# Designing a minibinder against coenzyme PQQ synthesis D

This site on the bacterial protein coenzyme PQQ synthesis D poses a mixed chemical problem. A strand edge offers backbone hydrogen bonds, nonpolar side chains lie on either side of it, and acidic residues line the rim. A partner has to accommodate all three at close quarters.

The target sequence is: MGTNGISQESLVSQVKDIVASDIDDEKVMMSIEKGNYYGLDPVGSRVWELMEKPIKVSELIGALLGRYEVDRQTCEEDVLAFLRELHEAGIVRIEG

The starting binder, 86 residues long, is: LRLKMRYYIFILDPSNPEEALEIVKDALRFLRDNDFGSGTVTFGDDFEEDPDDDDKVIGIFYAETDEGDYEIEIPVPKEIYEKLVQ

In silico complex, binder last:
Amino acid sequence: MGTNGISQESLVSQVKDIVASDIDDEKVMMSIEKGNYYGLDPVGSRVWELMEKPIKVSELIGALLGRYEVDRQTCEEDVLAFLRELHEAGIVRIEG
Amino acid sequence: LRLKMRYYIFILDPSNPEEALEIVKDALRFLRDNDFGSGTVTFGDDFEEDPDDDDKVIGIFYAETDEGDYEIEIPVPKEIYEKLVQ
């Protein structure tokens, strides 16, 4: 996983052609292009939803801090790590 | 005070994507209920009979996670399983 692709200033969005379905508060998704399936837990699913339209990572972190009672530094670290994993998996896009 | 953001990538034969989605949903519940780490899940083309349901088999899946590698067993309708393995 490369670390130079995503920072708090990055603009991120969902990759296109993903078919998503909900199980309670979790997402199950399929990439039509890649033919892979993905499952996200409830918090990860919320992060996914926030990327429906392009959003700056710092704004995404701010939305999570307003919704969940979590430590700011830990949230920043966890969000960046998660987004890097999804980008490597091919379901998060870095704009520009 | 930490967010849990677990994810799983399922690599399946896409011969019937809609039916594969139901298997993925069952697998996700199993992984979540057992608190496995994040990672990749591949479908083995091996199975065992389900002693409780003649219309299902126990599909064998292999999960490679950041907390370890696991063999997991998920009930799958026989009709769907046969389409996955071709």

Every structure and every effect on binding described here comes from computation, not experiment.

The binder's first strand pairs with the target's strand edge. Its N-terminal loop reaches the target's helices, while its first helix lies across the target's sheet. Each variant is made from, and compared with, the best design so far, which I call the template.

## The paired strand and its surroundings

The first variant puts glutamate in place of Met5 and glutamine in place of Tyr7, both on the binder's strand. Met5 sits among target Val43, Gly44, Asp78, Val79 and Phe82, while Tyr7 lies against target Phe82 and Leu86 and hydrogen-bonds to Glu85. Against the template, the pair is predicted to make a poorer binder. No reliable bound arrangement emerges, plausibly because polar groups are costly to bury on this largely nonpolar surface.

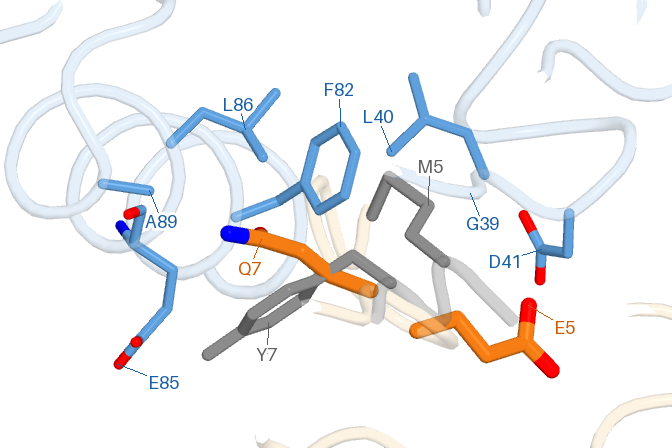
Glutamate in place of Met5 and glutamine in place of Tyr7 are laid onto the earlier pose, with old side chains gray, new ones orange, and target residues including Phe82, Glu85 and Leu86 blue. Only one of the repeated predictions is pictured each time, with dashes for its possible hydrogen bonds; the text follows the consensus of the predictions, so the two can differ.

Next come alanine in place of strand residue Ile9, which touches target Tyr38 and Ala89, and arginine in place of helix residue Pro17, which meets target Met30 and Tyr37. The combination is worth a look because it impairs predicted binding. Arg17 adds a hydrogen bond to the backbone of target Ile32, but Ala9 no longer reaches target Ala89, and binder Tyr7 loses its hydrogen bond. Thinner packing may outweigh the new bond.

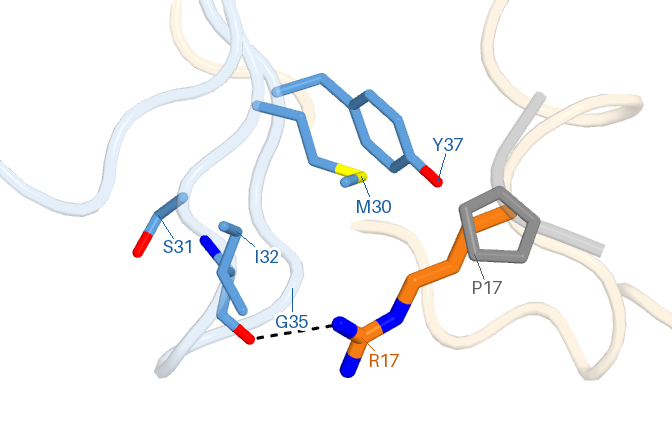
Arginine in place of Pro17, with target Met30, Ile32 and Tyr37.

On the binder's helix, Lys25 hydrogen-bonds to target Ser21 and rests on Ile23 and Val28. With glutamine in place of Lys25, the binder is likely on par with the template, which stays. Glutamine keeps the packing without the hydrogen bond, suggesting that this bond contributes little.

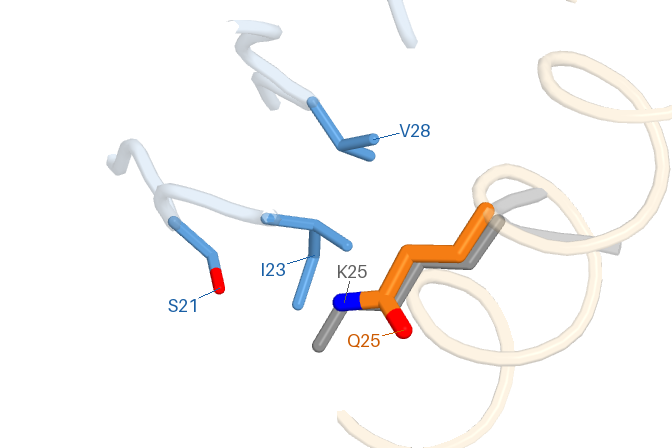
Glutamine in place of Lys25, with target Ser21, Ile23 and Val28.

The loop after the strand takes isoleucine in place of Leu12, which leans on target Tyr37, and threonine in place of Pro14, which has no lasting target contact. What follows is a predicted enhancement of binding, and both mutations enter the template. Ile12 still meets the tyrosine and Thr14 only grazes it, so the contacts do not explain the gain.

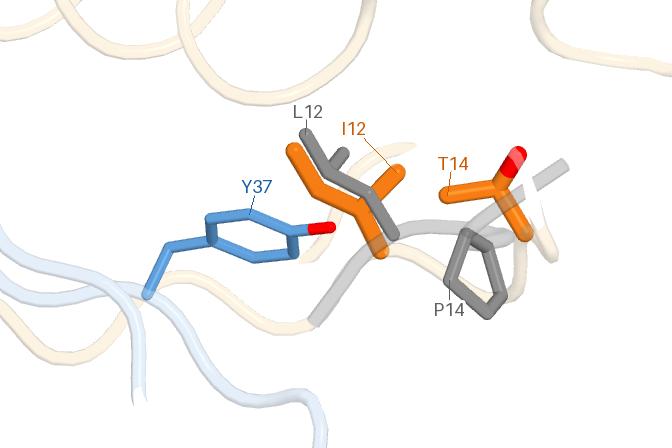
Isoleucine in place of Leu12 and threonine in place of Pro14, with target Tyr37.

Now leucine goes in place of Tyr7, at target Phe82, Glu85 and Leu86, and methionine in place of helix residue Leu21, which in this template touches target Tyr37. The result is predicted to be a better binder and becomes the template. Leu7 gives up the hydrogen bond and settles against target Tyr38, Leu40, Glu85 and Leu86, while Met21 spans target Val28, Met29 and Tyr37. Better nonpolar fit is a reasonable explanation, though neither mutation can be credited alone.

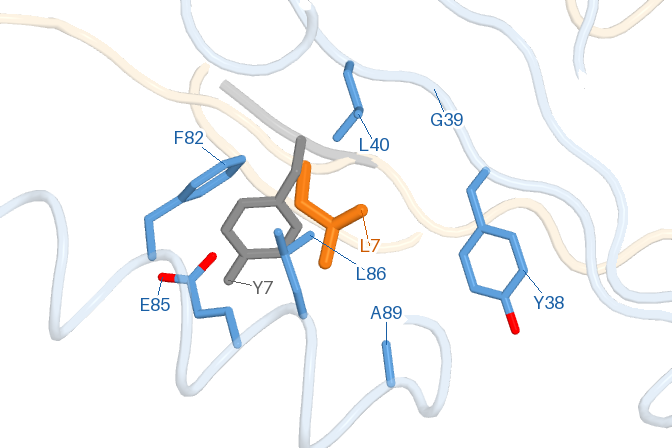
Leucine in place of Tyr7, with target Tyr38, Leu40, Phe82, Glu85 and Leu86.

Binder Tyr8 pairs through its backbone with target Gly39, and Met21 covers the patch just described. Leucine in place of Tyr8, with isoleucine in place of Met21, deserves attention because it weakens modelled binding. The backbone bond survives, but Ile21 reaches only target Tyr37. The cost could lie in that shorter reach or in removing the aromatic ring at position 8.

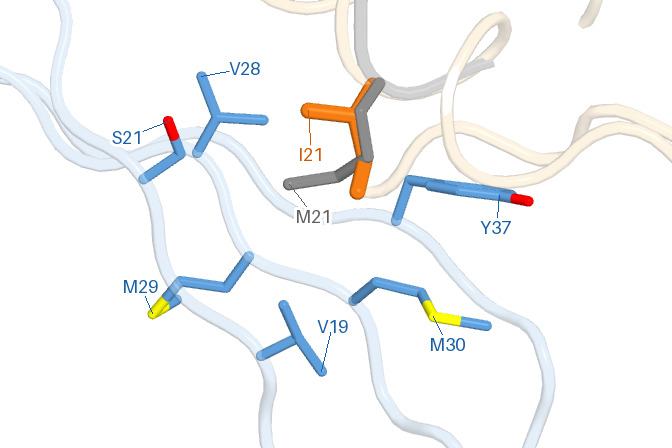
Isoleucine in place of Met21, with target Val28, Met29 and Tyr37.

Further along the binder's strand, Ile9 touches target Tyr38, while Phe10 pairs with the backbone of target Tyr37 and lies against both tyrosines. Leucine in place of both Ile9 and Phe10 likely gives a far poorer binder than the template. The leucines keep those contacts, and Leu9 adds target Asn36, although binder Ile12 and Leu28 lose their packing against target Tyr37 and Glu26, respectively. This hardly accounts for so large a drop, and side-chain shape may matter here.

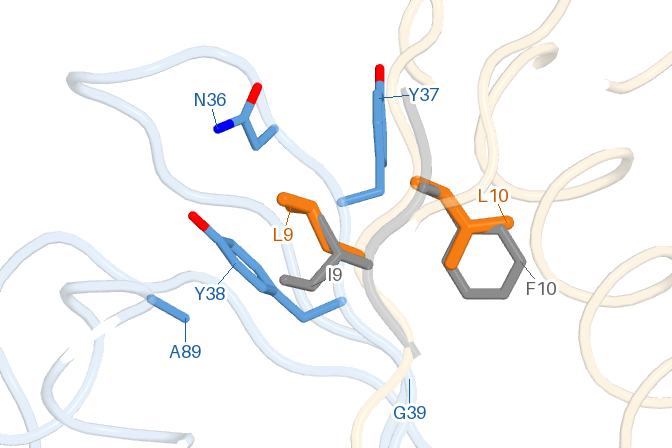
Leucine in place of both Ile9 and Phe10, with target Asn36, Tyr37 and Tyr38.

The strand then takes isoleucine in place of Met5, in its pocket between the target's helices, and glutamine in place of Leu7, which touches target Tyr38, Leu40, Glu85 and Leu86. A large predicted impairment follows. Ile5 retains only target Val43 and Phe82, while Gln7 meets target Phe82 and hydrogen-bonds to Glu85. That bond probably cannot repay the lost nonpolar burial.

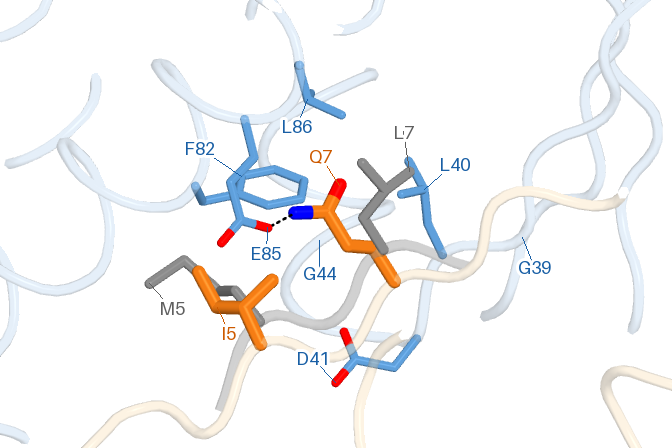
Isoleucine in place of Met5 and glutamine in place of Leu7, with target Gly44, Phe82 and Glu85.

## The acidic rim and the N-terminal loop

Arg32, on the binder's helix, forms salt bridges with target Asp24, Asp25 and Glu26. Against the template, isoleucine in place of Arg32 is predicted to make a better binder, and it is carried forward. Ile32 nestles against target Glu26 and Asp41, while binder Arg29 takes up a salt bridge to target Glu26. Exposed ion pairs often yield little because water competes for them, so added packing, with a neighbour supplying the charge, may be the better bargain.

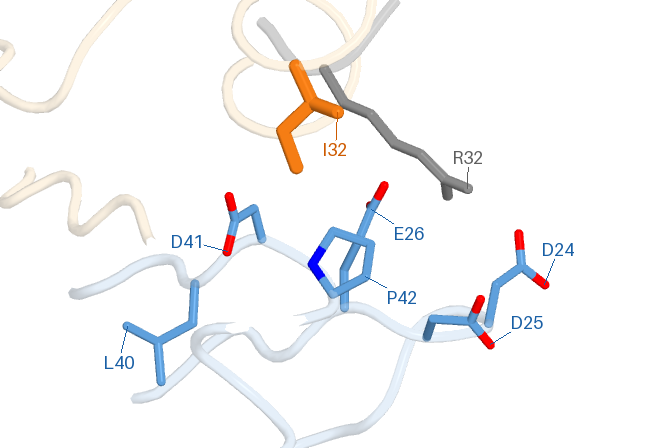
Isoleucine in place of Arg32, with target Asp24, Asp25, Glu26 and Asp41.

In the binder's N-terminal loop, Leu3 tucks among target Val43, Leu64, Tyr68 and Val70. Aspartate in place of Leu3 is instructive because it impairs predicted binding. Asp3 finds no stable partner, and the backbone pairings of binder Leu1 with target Asp71 and binder Arg6 with target Asp41 disappear. The leucine probably anchors this stretch in a pocket that rejects a carboxylate.

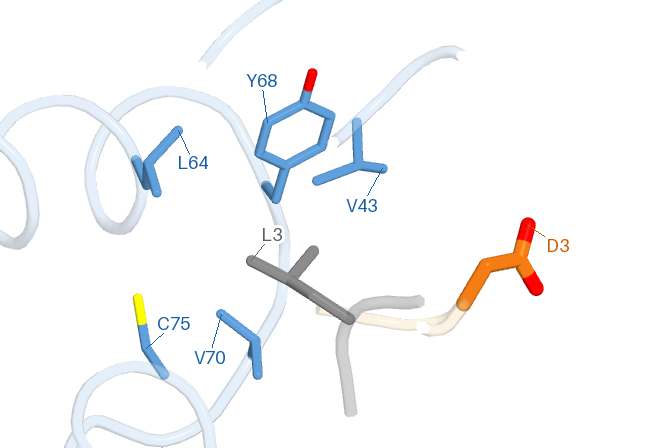
Aspartate in place of Leu3, with target Val43, Leu64, Tyr68 and Val70.

On either side, binder Arg2 touches target Thr74 and forms salt bridges with Glu77 and Asp78, while binder Lys4 skims target Asp41, Val43 and Gly44. Serine in place of Arg2 and arginine in place of Lys4 leave a binder likely on par with the template, so neither is kept. Ser2 and the backbone of binder Leu3 hydrogen-bond to target Asp78, perhaps offsetting the lost bridges, and Arg4 remains peripheral.

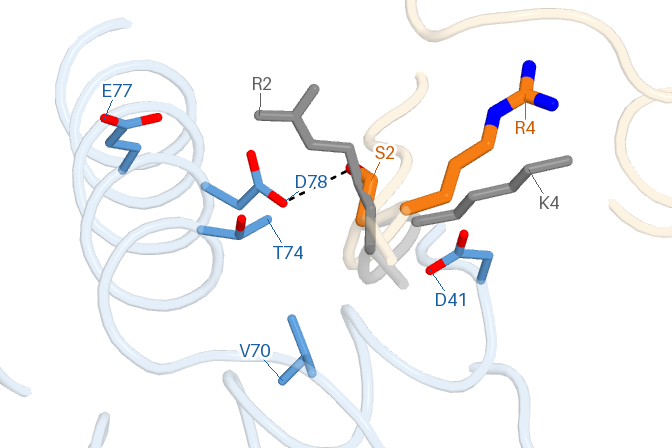
Serine in place of Arg2 and arginine in place of Lys4, with target Asp41, Thr74, Glu77 and Asp78.

## The sheet face and the strand edge

The binder's helix takes isoleucine in place of both Met21, which covers target Val28, Met29 and Tyr37, and Arg29, which bridges to target Asp24 and Glu26. No net effect on binding is predicted, and the template stands. Ile21 again touches only target Tyr37, while Ile29 lies against target Ile23 and Glu26. Either the new packing compensates, or methionine's reach and the salt bridges matter little.

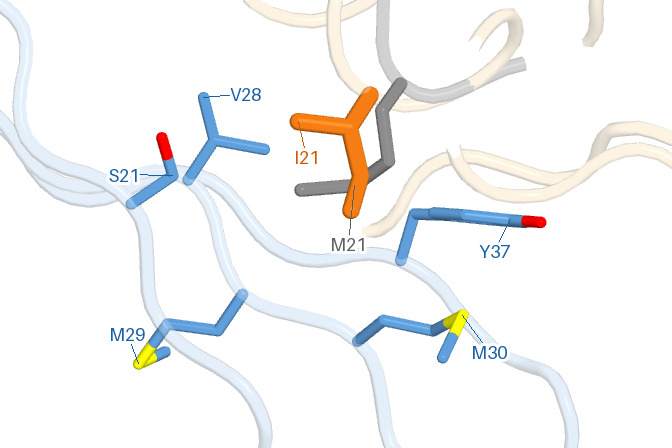
Isoleucine in place of Met21, with target Val28, Met29, Met30 and Tyr37.

Binder Phe10, on the strand, and Ala20, on the helix, both press on target Tyr37, and the phenylalanine also meets target Tyr38. Lysine in place of Phe10 with glycine in place of Ala20 is predicted to leave a far poorer binder than the template. The complex cannot be modelled with confidence. A charge in this aromatic cluster could be responsible, as could a helix loosened by glycine.

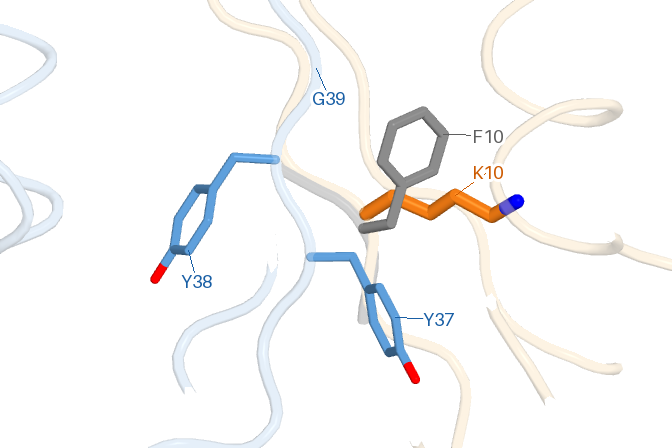
Lysine in place of Phe10, with target Tyr37, Tyr38 and Gly39.

Binder Arg6 holds target Asp41 through backbone hydrogen bonds and a salt bridge, and binder Leu7 sits by target Tyr38, Leu40, Glu85 and Leu86. Glutamine in place of Arg6 with tyrosine in place of Leu7 is worth noting because it doesn't move predicted binding, and the template stays. Gln6 keeps the backbone bonds, and Tyr7 recovers its original contacts. The salt bridge therefore looks dispensable, and leucine may have no great advantage over tyrosine.

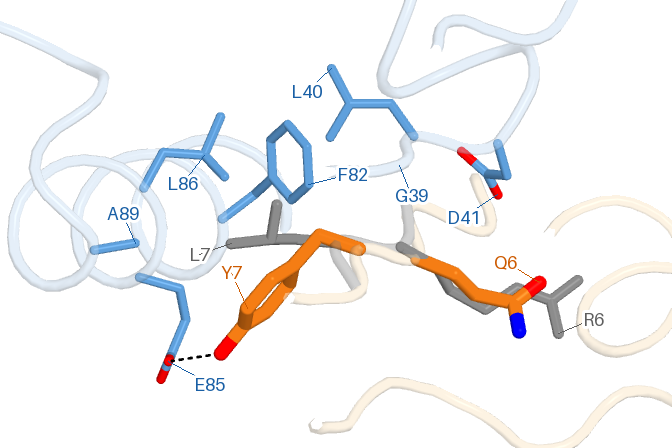
Glutamine in place of Arg6 and tyrosine in place of Leu7, with target Asp41, Phe82 and Glu85.

Another variant has phenylalanine in place of Leu7, in that same pocket, and leucine in place of Ile12, which now only brushes target Tyr37. It is likely on par with the template and is not retained. Phe7 adds target Phe82, Ala89 and Ile91 to the existing contacts, while Leu12 stays marginal. The pocket seems to accept a larger hydrophobic group without rewarding it.

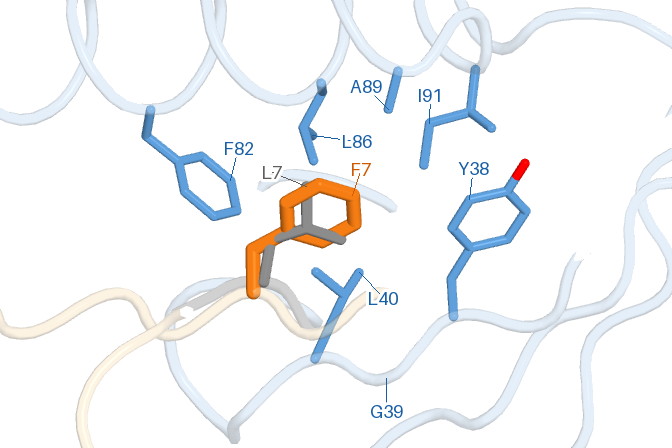
Phenylalanine in place of Leu7, with target Tyr38, Leu40, Phe82, Ala89 and Ile91.

## The flanking loops and the binder's helix

Ser38, in a binder loop, makes only glancing contact with target Glu85. With tyrosine in place of Ser38, what follows is a large predicted impairment of binding. The new ring also just grazes that glutamate, so the contacts offer no explanation. The loop may simply lack room for such bulk.

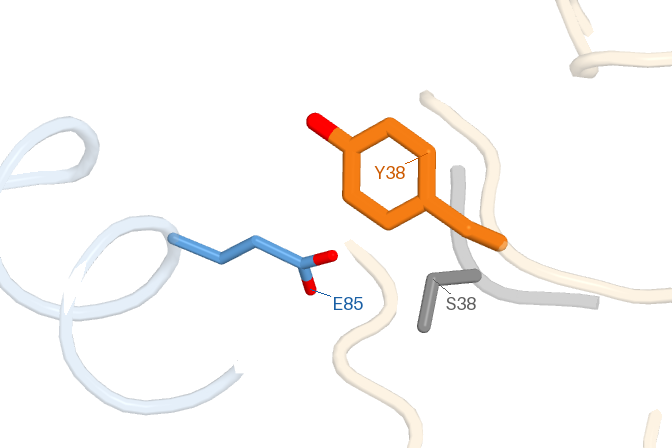
Tyrosine in place of binder Ser38, with target Glu85.

Binder Arg2 forms salt bridges with target Glu77 and Asp78, as binder Arg29 does with target Asp24 and Glu26. Tyrosine in place of Arg2 and glutamine in place of Arg29 are predicted to leave binding about unchanged, and the template is kept. Both new side chains scarcely reach the target, which again suggests that these rim charges contribute little.

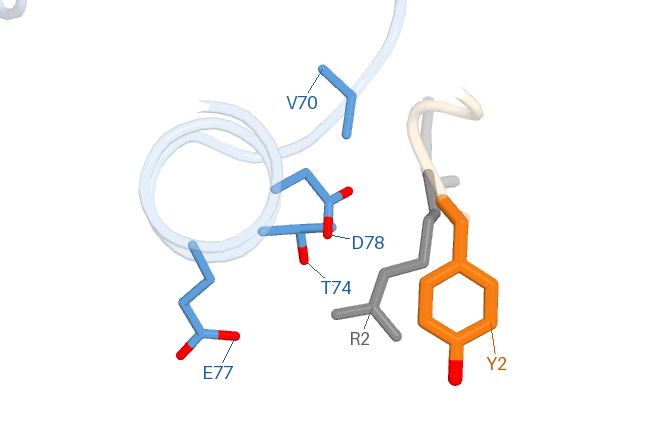
Tyrosine in place of Arg2, with target Thr74, Glu77 and Asp78.

Val24, in the middle of the binder's helix, rests on target Val28 and Tyr37. Phenylalanine in place of Val24 merits a look because predicted binding holds steady, leaving the template as it is. Phe24 keeps target Tyr37 but loses Val28, while binder Tyr8 and Phe10 gain packing against target Gly39. Small adjustments apparently absorb the larger ring.

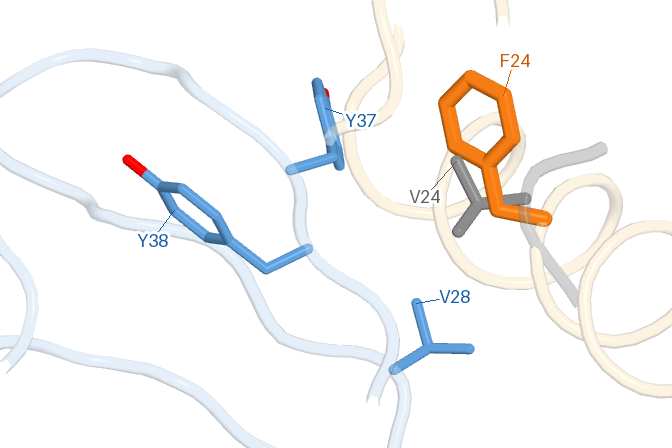
Phenylalanine in place of Val24, with target Val28, Tyr37 and Tyr38.

## The whole interface

The best design overall is: LRLKMRLYIFIIDTSNPEEAMEIVKDALRFLIDNDFGSGTVTFGDDFEEDPDDDDKVIGIFYAETDEGDYEIEIPVPKEIYEKLVQ

It carries leucine in place of Tyr7, isoleucine in place of Leu12, threonine in place of Pro14, methionine in place of Leu21 and isoleucine in place of Arg32. It is predicted to bind far better than the starting design, with a confidently modelled interface.

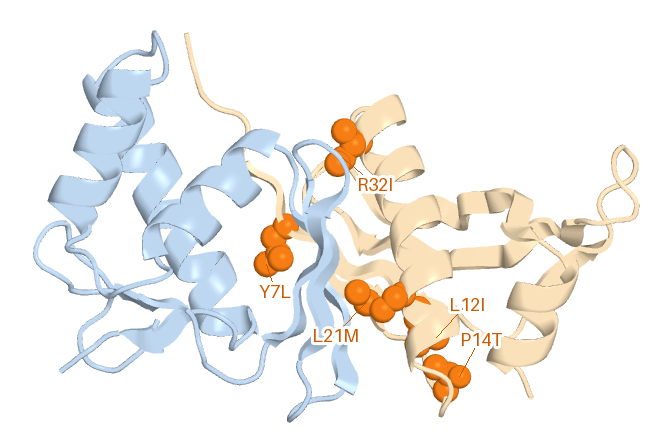
The final complex, with the target pale blue, the binder pale orange and side chains that differ from the start as orange spheres.

The predictions favor a binder strand whose positions 6, 8 and 10 pair with the backbone of target Asp41, Gly39 and Tyr37, with nonpolar packing on both sides. Toward the target's helices, that means leucine at binder position 3, methionine at 5, and leucine or an aromatic ring at 7. Around target Tyr37 and Tyr38, it means keeping binder Ile9, Phe10 and Ala20, with hydrophobic residues at 21 and 24. Most of these preferences come from paired mutations, so the individual assignments are tentative.

At the acidic rim, the predictions favor isoleucine over arginine at binder position 32 and seem largely indifferent to salt bridges from positions 2, 6 and 29. They argue against charged or strongly polar side chains at positions 3, 5, 7 and 10, and against a bulky ring in place of binder Ser38.